The target was the urease accessory protein UreF from Pseudovibrio.

Target sequence: MTEAVTVPALLQLMTWLSPAFPVGAFAYSHGLETAIQSQLITDKSEAQDYLHDLIEHGSGWNDALLLAAAWRAVHHEQGGELNAVNELALALCPGHERYLETTLQGDAFLKAAKPWGADSVRVRLQAKDIAYPVAIGALAKSSGIGESASVAAYLHGFCSNLVAVMMRLVPLGQSDGMAIMAHMSPHMEDVAIRVTNSTLDDLGNVSFYADFLAIAHEHQETRIFKS

Starting minibinder: SAREFIKELARIRGDYYGGEITNREIKKLLINSLERMLKEITDPLIRLAAEALLEKLKNYSDDITDEQVDESNYKLGIILLYWRKVERHQ

Predicted complex (target, then binder):
Amino acid sequence: MTEAVTVPALLQLMTWLSPAFPVGAFAYSHGLETAIQSQLITDKSEAQDYLHDLIEHGSGWNDALLLAAAWRAVHHEQGGELNAVNELALALCPGHERYLETTLQGDAFLKAAKPWGADSVRVRLQAKDIAYPVAIGALAKSSGIGESASVAAYLHGFCSNLVAVMMRLVPLGQSDGMAIMAHMSPHMEDVAIRVTNSTLDDLGNVSFYADFLAIAHEHQETRIFKS
Amino acid sequence: SAREFIKELARIRGDYYGGEITNREIKKLLINSLERMLKEITDPLIRLAAEALLEKLKNYSDDITDEQVDESNYKLGIILLYWRKVERHQ
Repeated sequence: MTEAVTVPALLQLMTWLSPAFPVGAFAYSHGLETAIQSQLITDKSEAQDYLHDLIEHGSGWNDALLLAAAWRAVHHEQGGELNAVNELALALCPGHERYLETTLQGDAFLKAAKPWGADSVRVRLQAKDIAYPVAIGALAKSSGIGESASVAAYLHGFCSNLVAVMMRLVPLGQSDGMAIMAHMSPHMEDVAIRVTNSTLDDLGNVSFYADFLAIAHEHQETRIFKS
Repeated sequence: SAREFIKELARIRGDYYGGEITNREIKKLLINSLERMLKEITDPLIRLAAEALLEKLKNYSDDITDEQVDESNYKLGIILLYWRKVERHQ
């Protein structure tokens, strides 16, 4: 059951995850630019399906889970747990662009969040590079914000940024963008609830497992399929 | 432990994407990491995956491409994720 958000927590989350917060979120599309250029997304319905897939199975799911794990690491106050979450986040980035995206946003977030005590997160992590969802989760817990609210707000900012990209690139009208956000709201809520009942063992979903099996398949002695 | 190698991979990736090590250097570091991992991995499926990646890395040119580095980093991260899961349930 999700705990009610306090007014101070609501105001902090609205500030941190606002488009005006200087993390450069507008520069990142989570594969969306390519999907639109390849005509995989041509209308509102396909845009909704893409966002749903990202928060259910893709980078949105993984970011939400990493945020929650960081939040719990601060809550538990066990030595090294937060560093382990960050190290895993960095080790699992699919490539150069995603690594830069998450670490540049993480650094920018902590710089901009100094008024809310972000220096304490940097001291605890003492890491060269900090993943964006890890930074948010750690600061949210340090600021007394609940886990579920923090995940939900992150997903809202994630989807809102991508809707803005879609409005520019598909393109979609502003009323379509608002309709997509309204449509996604119950899905963001559902994912936030499921994240609170999940652990880092749930990173990657089925696609990571299929990729792991494909790696192992390359050395199997008996093969029926080439892949 | 998988935890130790996850920390190592995070450092290697940070050094590579930060421009502190070259494509040749990261190839060597990834091979070394995998060779040391194989001295510790007991799960047969994790071993098969690690051996497959190690063989692939050794077969790449010493001028390994950026794309090959990104692919290898991803595969190693996946192997480490599943090794971590196995260790947590032993």

All structures and effects described here were predicted, and none came from binding measurements.

With glutamine in place of the binder's Ile6, the first design was predicted to bind far worse. Isoleucine, on helix 1, had rested against the target's Glu87 and Leu88, whereas glutamine kept only Leu88. A polar amide was probably a poor cover for this greasy spot, and the starting binder remained the parent sequence.

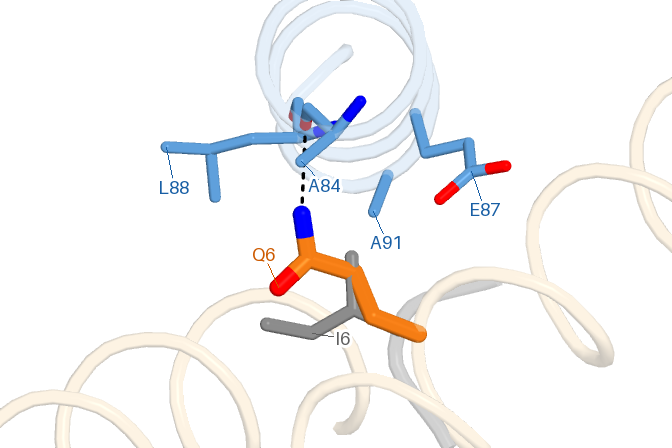
Glutamine in place of Ile6 near the target's Glu87 and Leu88, with the old side chain gray, the new one orange and target residues blue. Here and below, any dashes link polar atoms that lie close in one sampled model; the description keeps to bonds found in a majority of the models.

Tyrosine in place of Leu81, on helix 4, pushed predicted binding upward. Leucine had touched the target's Leu92, Leu203 and Phe208. Tyrosine kept those, reached Leu88 and Asp201, and hydrogen-bonded to the target backbone at Leu200, Asp201 and Leu203. Its ring seemed to suit the hydrophobic pocket while its hydroxyl satisfied the adjoining loop. This design became the parent sequence.

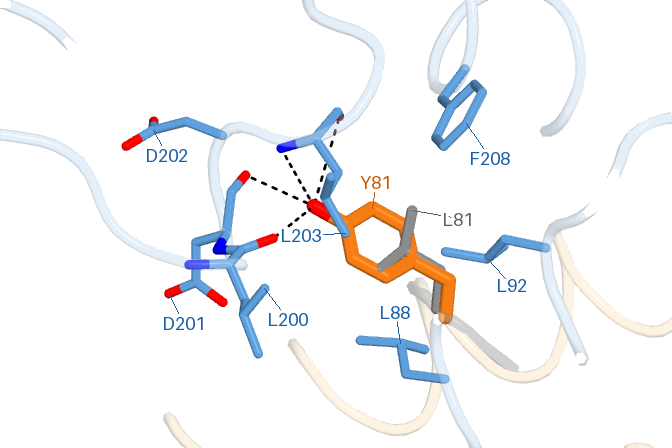
Tyrosine in place of Leu81, with the target's Leu92, Leu200, Asp201, Leu203 and Phe208.

Versus that parent sequence, threonine in place of Tyr81 bound far worse in the prediction. It only grazed the target's Leu88 and Leu92, and the backbone hydrogen bonds vanished. A hydroxyl was apparently of little use without the reach and bulk of the ring, so Tyr81 stayed.

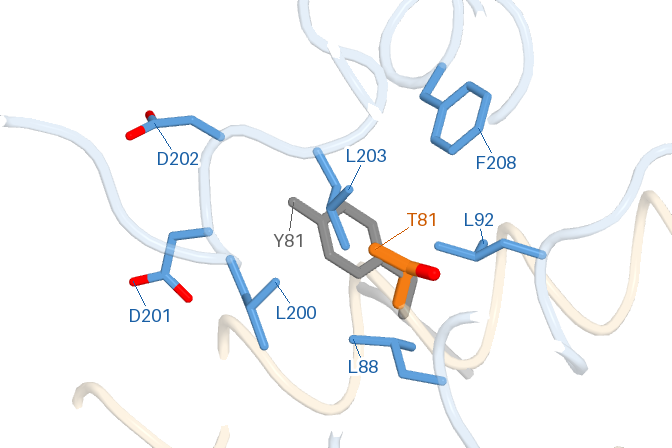
Threonine in place of Tyr81, with the target's Leu88, Leu92, Leu203 and Phe208.

Given asparagine in place of His89, near the binder's C-terminus, the modelled complex was about as stable as before. Histidine had only brushed the target's Asp201, and asparagine found no lasting partner, so there was probably little to lose. The replacement was not kept.

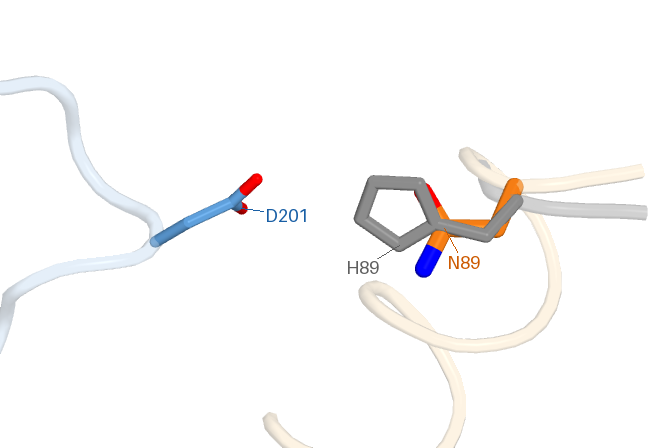
Asparagine in place of His89, with the target's Asp201.

Next came leucine in place of Gly77, and predicted binding was greatly diminished. Glycine, on helix 4, had scarcely met the target's Ala91 and Leu92. Leucine pressed against both, but the binder's nearby Tyr74 lost the target's Pro94, and two salt bridges disappeared. The extra bulk may have wedged the surfaces apart, and glycine was retained.

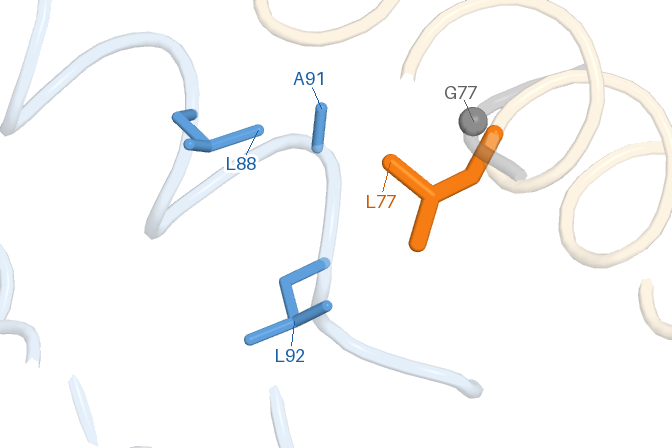
Leucine in place of Gly77, with the target's Leu88, Ala91 and Leu92.

With isoleucine in place of Leu9 and arginine in place of Lys56, the binder was expected to bind about the same. Isoleucine had less contact with the target's Ala91 than leucine had, while arginine, on helix 3, preserved the salt bridge to the target's Glu218. Neither was carried forward.

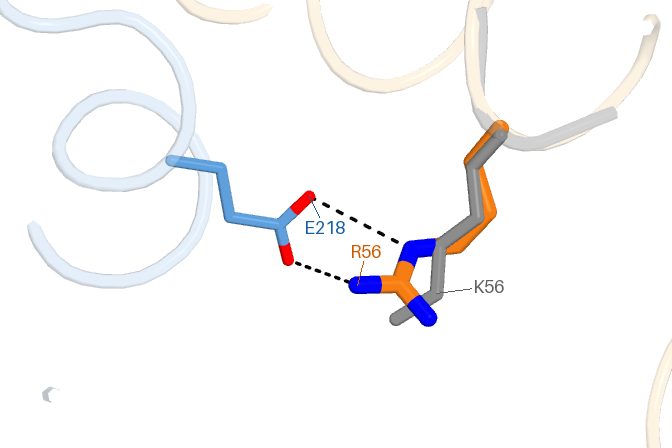
Arginine in place of Lys56, with the target's Glu218.

Arginine in place of Glu55 basically left predicted binding where it was. Glutamate had hardly reached the target's His219, and arginine hydrogen-bonded to it. A bond at the rim, competing with water, may have been worth little. The parent sequence stood.

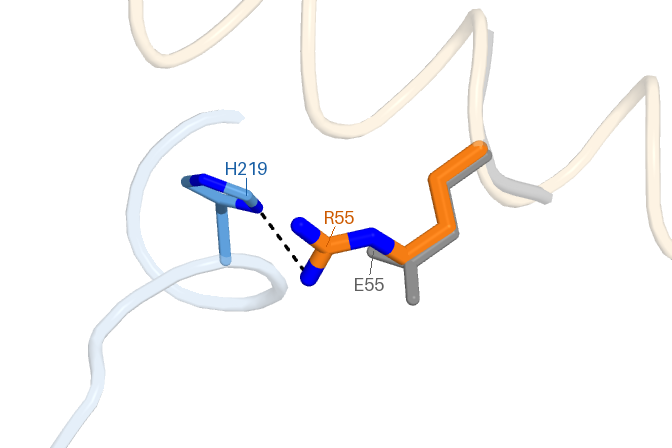
Arginine in place of Glu55, with the target's His219.

Compared with the parent sequence, lysine in place of Ala10 was computed to bind far worse. Both residues lay against the target's Glu87 and Leu90, and lysine gained no salt bridge. Burying a charge could have been costly, although the contacts did not settle the cause. Alanine stayed.

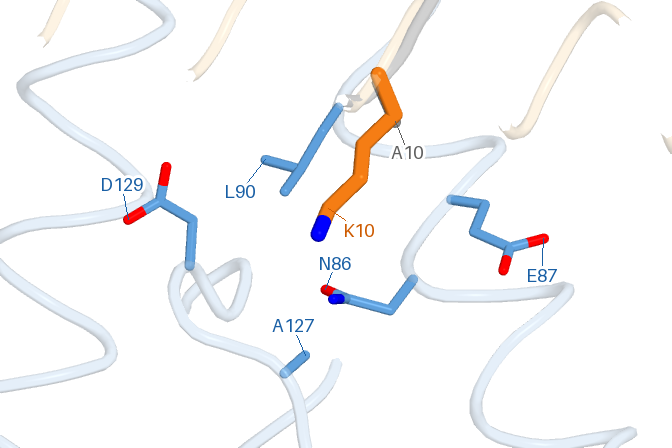
Lysine in place of Ala10, with the target's Glu87, Leu90 and Asp129.

Once the binder had isoleucine in place of Leu45, the complex was predicted to be roughly as stable. Either side chain leaned on the target's Phe212 from helix 3, suggesting that the exact branching mattered little. The replacement was not adopted.

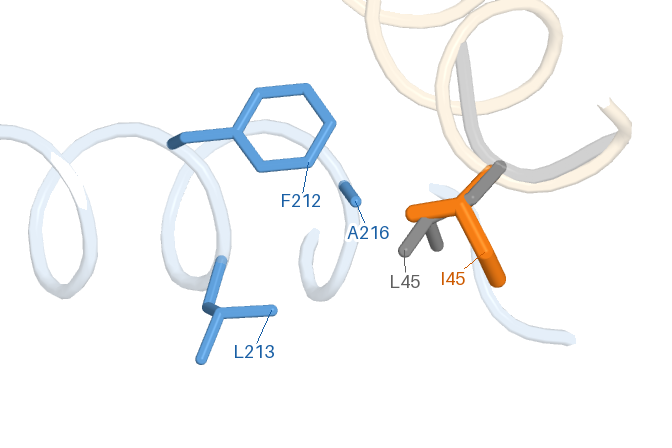
Isoleucine in place of Leu45, with the target's Phe212, Leu213 and Ala216.

The next design had valine in place of Leu48, and modelled binding was essentially unaffected. The shorter side chain still reached the target's Ala216 and His219, though the binder's neighboring Ala49 lost touch with the target's Ile215. Leucine was kept.

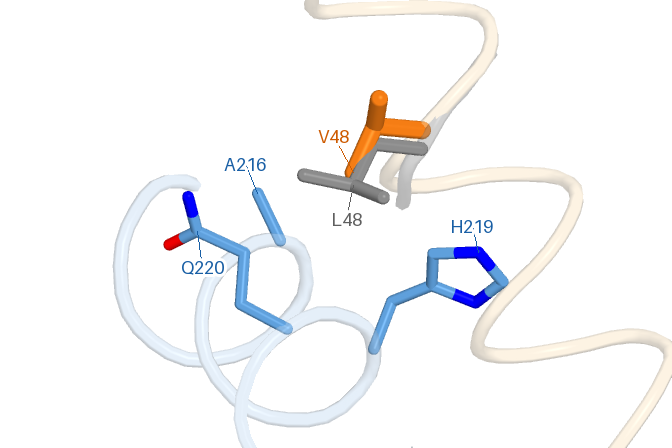
Valine in place of Leu48, with the target's Ala216, His219 and Gln220.

With histidine in place of Arg3 and phenylalanine in place of Leu9, the binder was predicted to hold the target about equally well. Histidine stayed against the target's Ala84 but lacked arginine's hydrogen bond to the Gly80 backbone. Phenylalanine covered the target's Ala91 as leucine had. The parent sequence was unchanged.

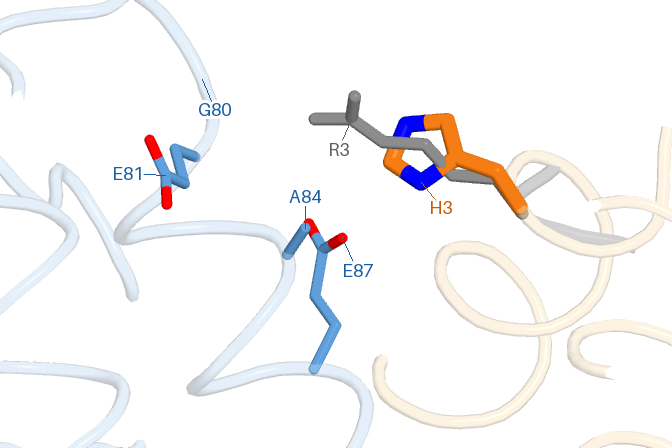
Histidine in place of Arg3, with the target's Gly80, Ala84 and Glu87.

Together, lysine in place of Arg13 and glutamate in place of Asp70 moved predicted binding upward. Lysine, on helix 1, kept arginine's hydrogen bonds to the target backbone at Leu90, Ala91 and Cys93, while no longer packing against Cys93 or Tyr99. Such carbonyls at the end of a helix generally welcome a positive charge. Glutamate, on helix 4, still touched the target's Gly95 and His96, and its extra length apparently allowed a new hydrogen bond to the His96 backbone. Neither replacement could be credited alone, and both entered the parent sequence.

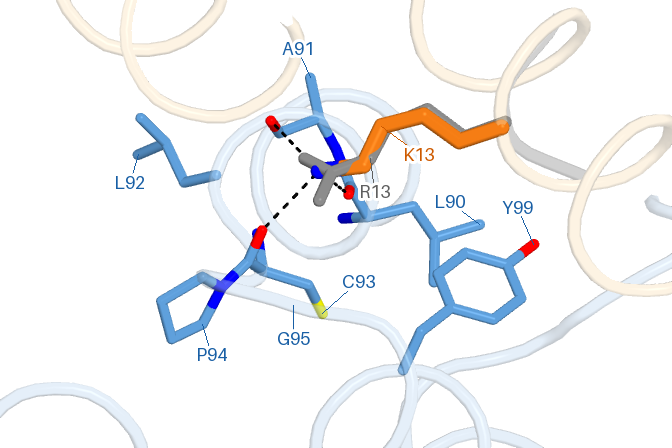
Lysine in place of Arg13, with the target's Leu90, Ala91, Cys93 and Tyr99.

Against this new parent sequence, glutamate in place of Tyr74 bound about equally well in the model. Tyrosine had touched the target's Pro94 and Asp211 and hydrogen-bonded to the latter, while glutamate retained only Pro94. The contacts did not explain why this loss was tolerated. Tyr74 remained.

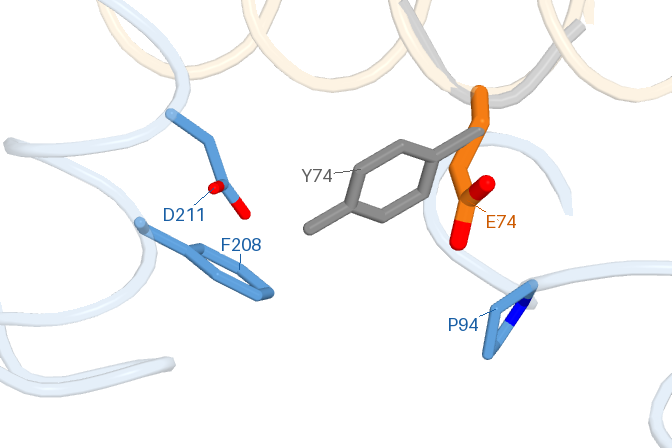
Glutamate in place of Tyr74, with the target's Pro94, Phe208 and Asp211.

When the binder acquired arginine in place of Ile6 and histidine in place of Glu51, the predicted complex was far less stable. Histidine sat more closely against the target's His219 than glutamate had, but arginine lost isoleucine's contact with the target's Glu87. The binder's Arg84 also let go of the target's Leu88, Leu200 and Asp201. The earlier glutamine result made position 6 the likelier cause, though this design could not separate the two. Both were discarded.

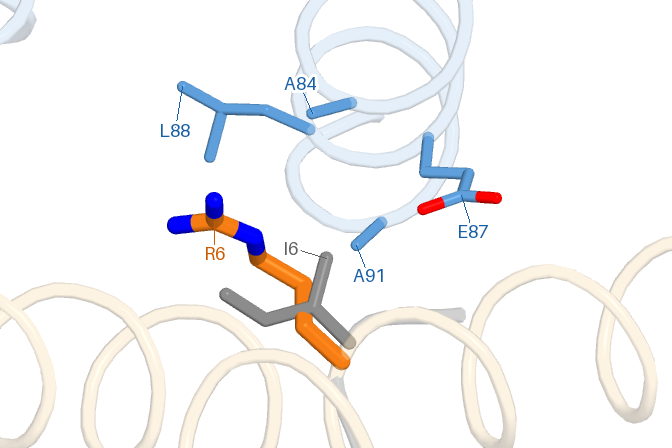
Arginine in place of Ile6, with the target's Ala84, Glu87 and Leu88.

Another design combined tyrosine in place of Ala10 with valine in place of Ile46, and expected binding hardly changed. Tyrosine kept alanine's contact with the target's Glu87, added Leu90 and hydrogen-bonded to the Asp129 backbone. Valine, like isoleucine, met the target's Phe212. Size alone therefore seemed unlikely to explain the lysine result at position 10. Neither replacement was kept.

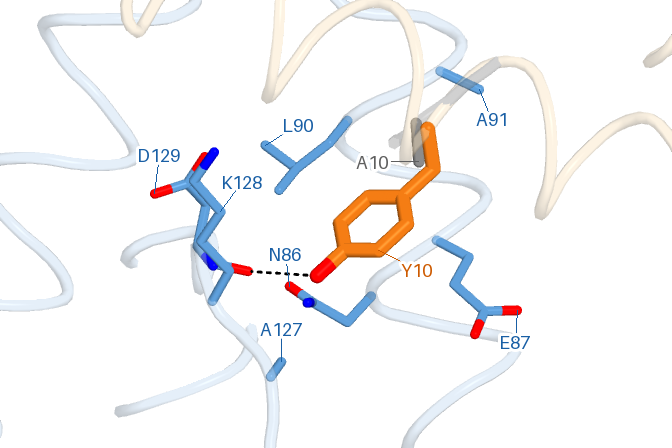
Tyrosine in place of Ala10, with the target's Glu87, Leu90 and Asp129.

With tyrosine in place of Leu45, the binder again was predicted to bind much the same. The ring lay on the target's Phe212 as leucine had and found no new partner. The site appeared to accept varied shapes without rewarding them, and leucine stayed.

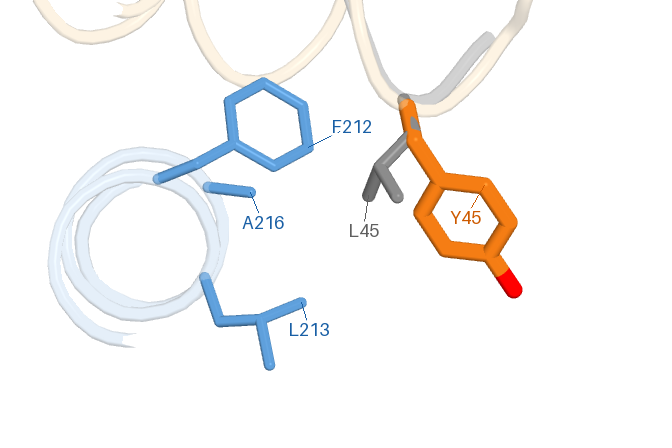
Tyrosine in place of Leu45, with the target's Phe212, Leu213 and Ala216.

Aspartate in place of Ala10, along with aspartate in place of Glu70, drove predicted binding sharply downward. Asp10 gained a hydrogen bond to the target's Ala91 backbone but put a negative charge against the target's Glu87. Asp70 kept the target's Gly95 and lost His96, including the hydrogen bond. Either charge repulsion or that lost bond could have contributed, and the parent sequence was retained.

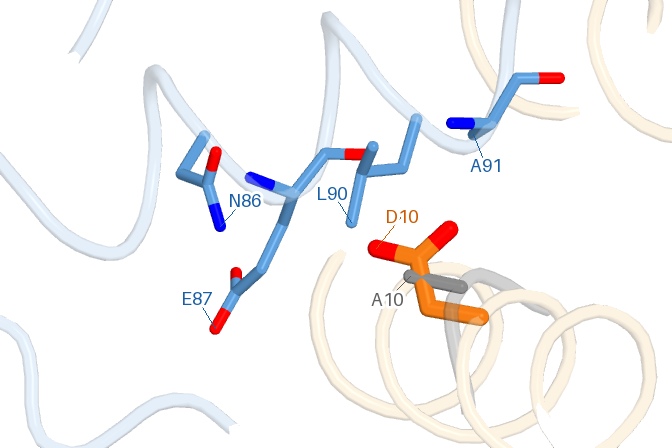
Aspartate in place of Ala10, with the target's Glu87, Leu90 and Ala91.

The best design overall, predicted to bind better than the start, carried tyrosine in place of Leu81, lysine in place of Arg13 and glutamate in place of Asp70.

Final sequence: SAREFIKELARIKGDYYGGEITNREIKKLLINSLERMLKEITDPLIRLAAEALLEKLKNYSDDITDEQVEESNYKLGIILYYWRKVERHQ

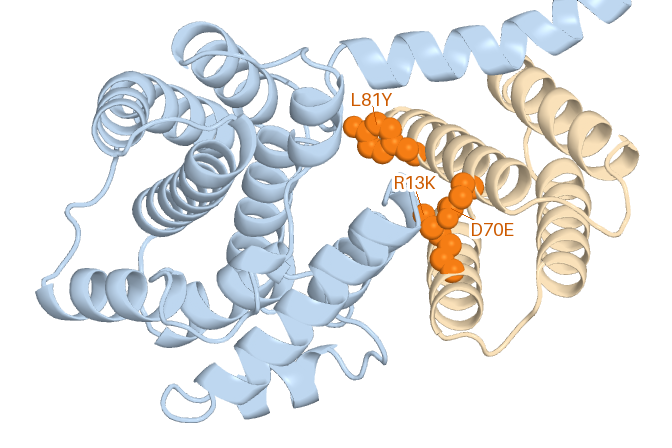
The final complex, with the target pale blue, the binder pale orange and the side chains that differ from the start as orange spheres.

The predictions favored a binder anchored by Tyr81, with its ring against the target's Leu92, Leu203 and Phe208 and its hydroxyl at the adjoining loop backbone. They also favored hydrophobic Ile6 against the target's Leu88, and the pairing of Lys13 and Glu70 to engage the target backbone between Leu90 and His96. The binder's Ala49, Ile78 and Tyr82 covered the surface around the target's Phe212, though they were never varied. Binder positions 9, 45, 46 and 48 accepted other largely hydrophobic side chains, and positions 55, 74 and 89 tolerated the replacements tried.

The things to avoid, by these predictions, were a small residue at binder position 81, bulk at 77, a polar side chain at 6 and probably a charge of either sign at 10.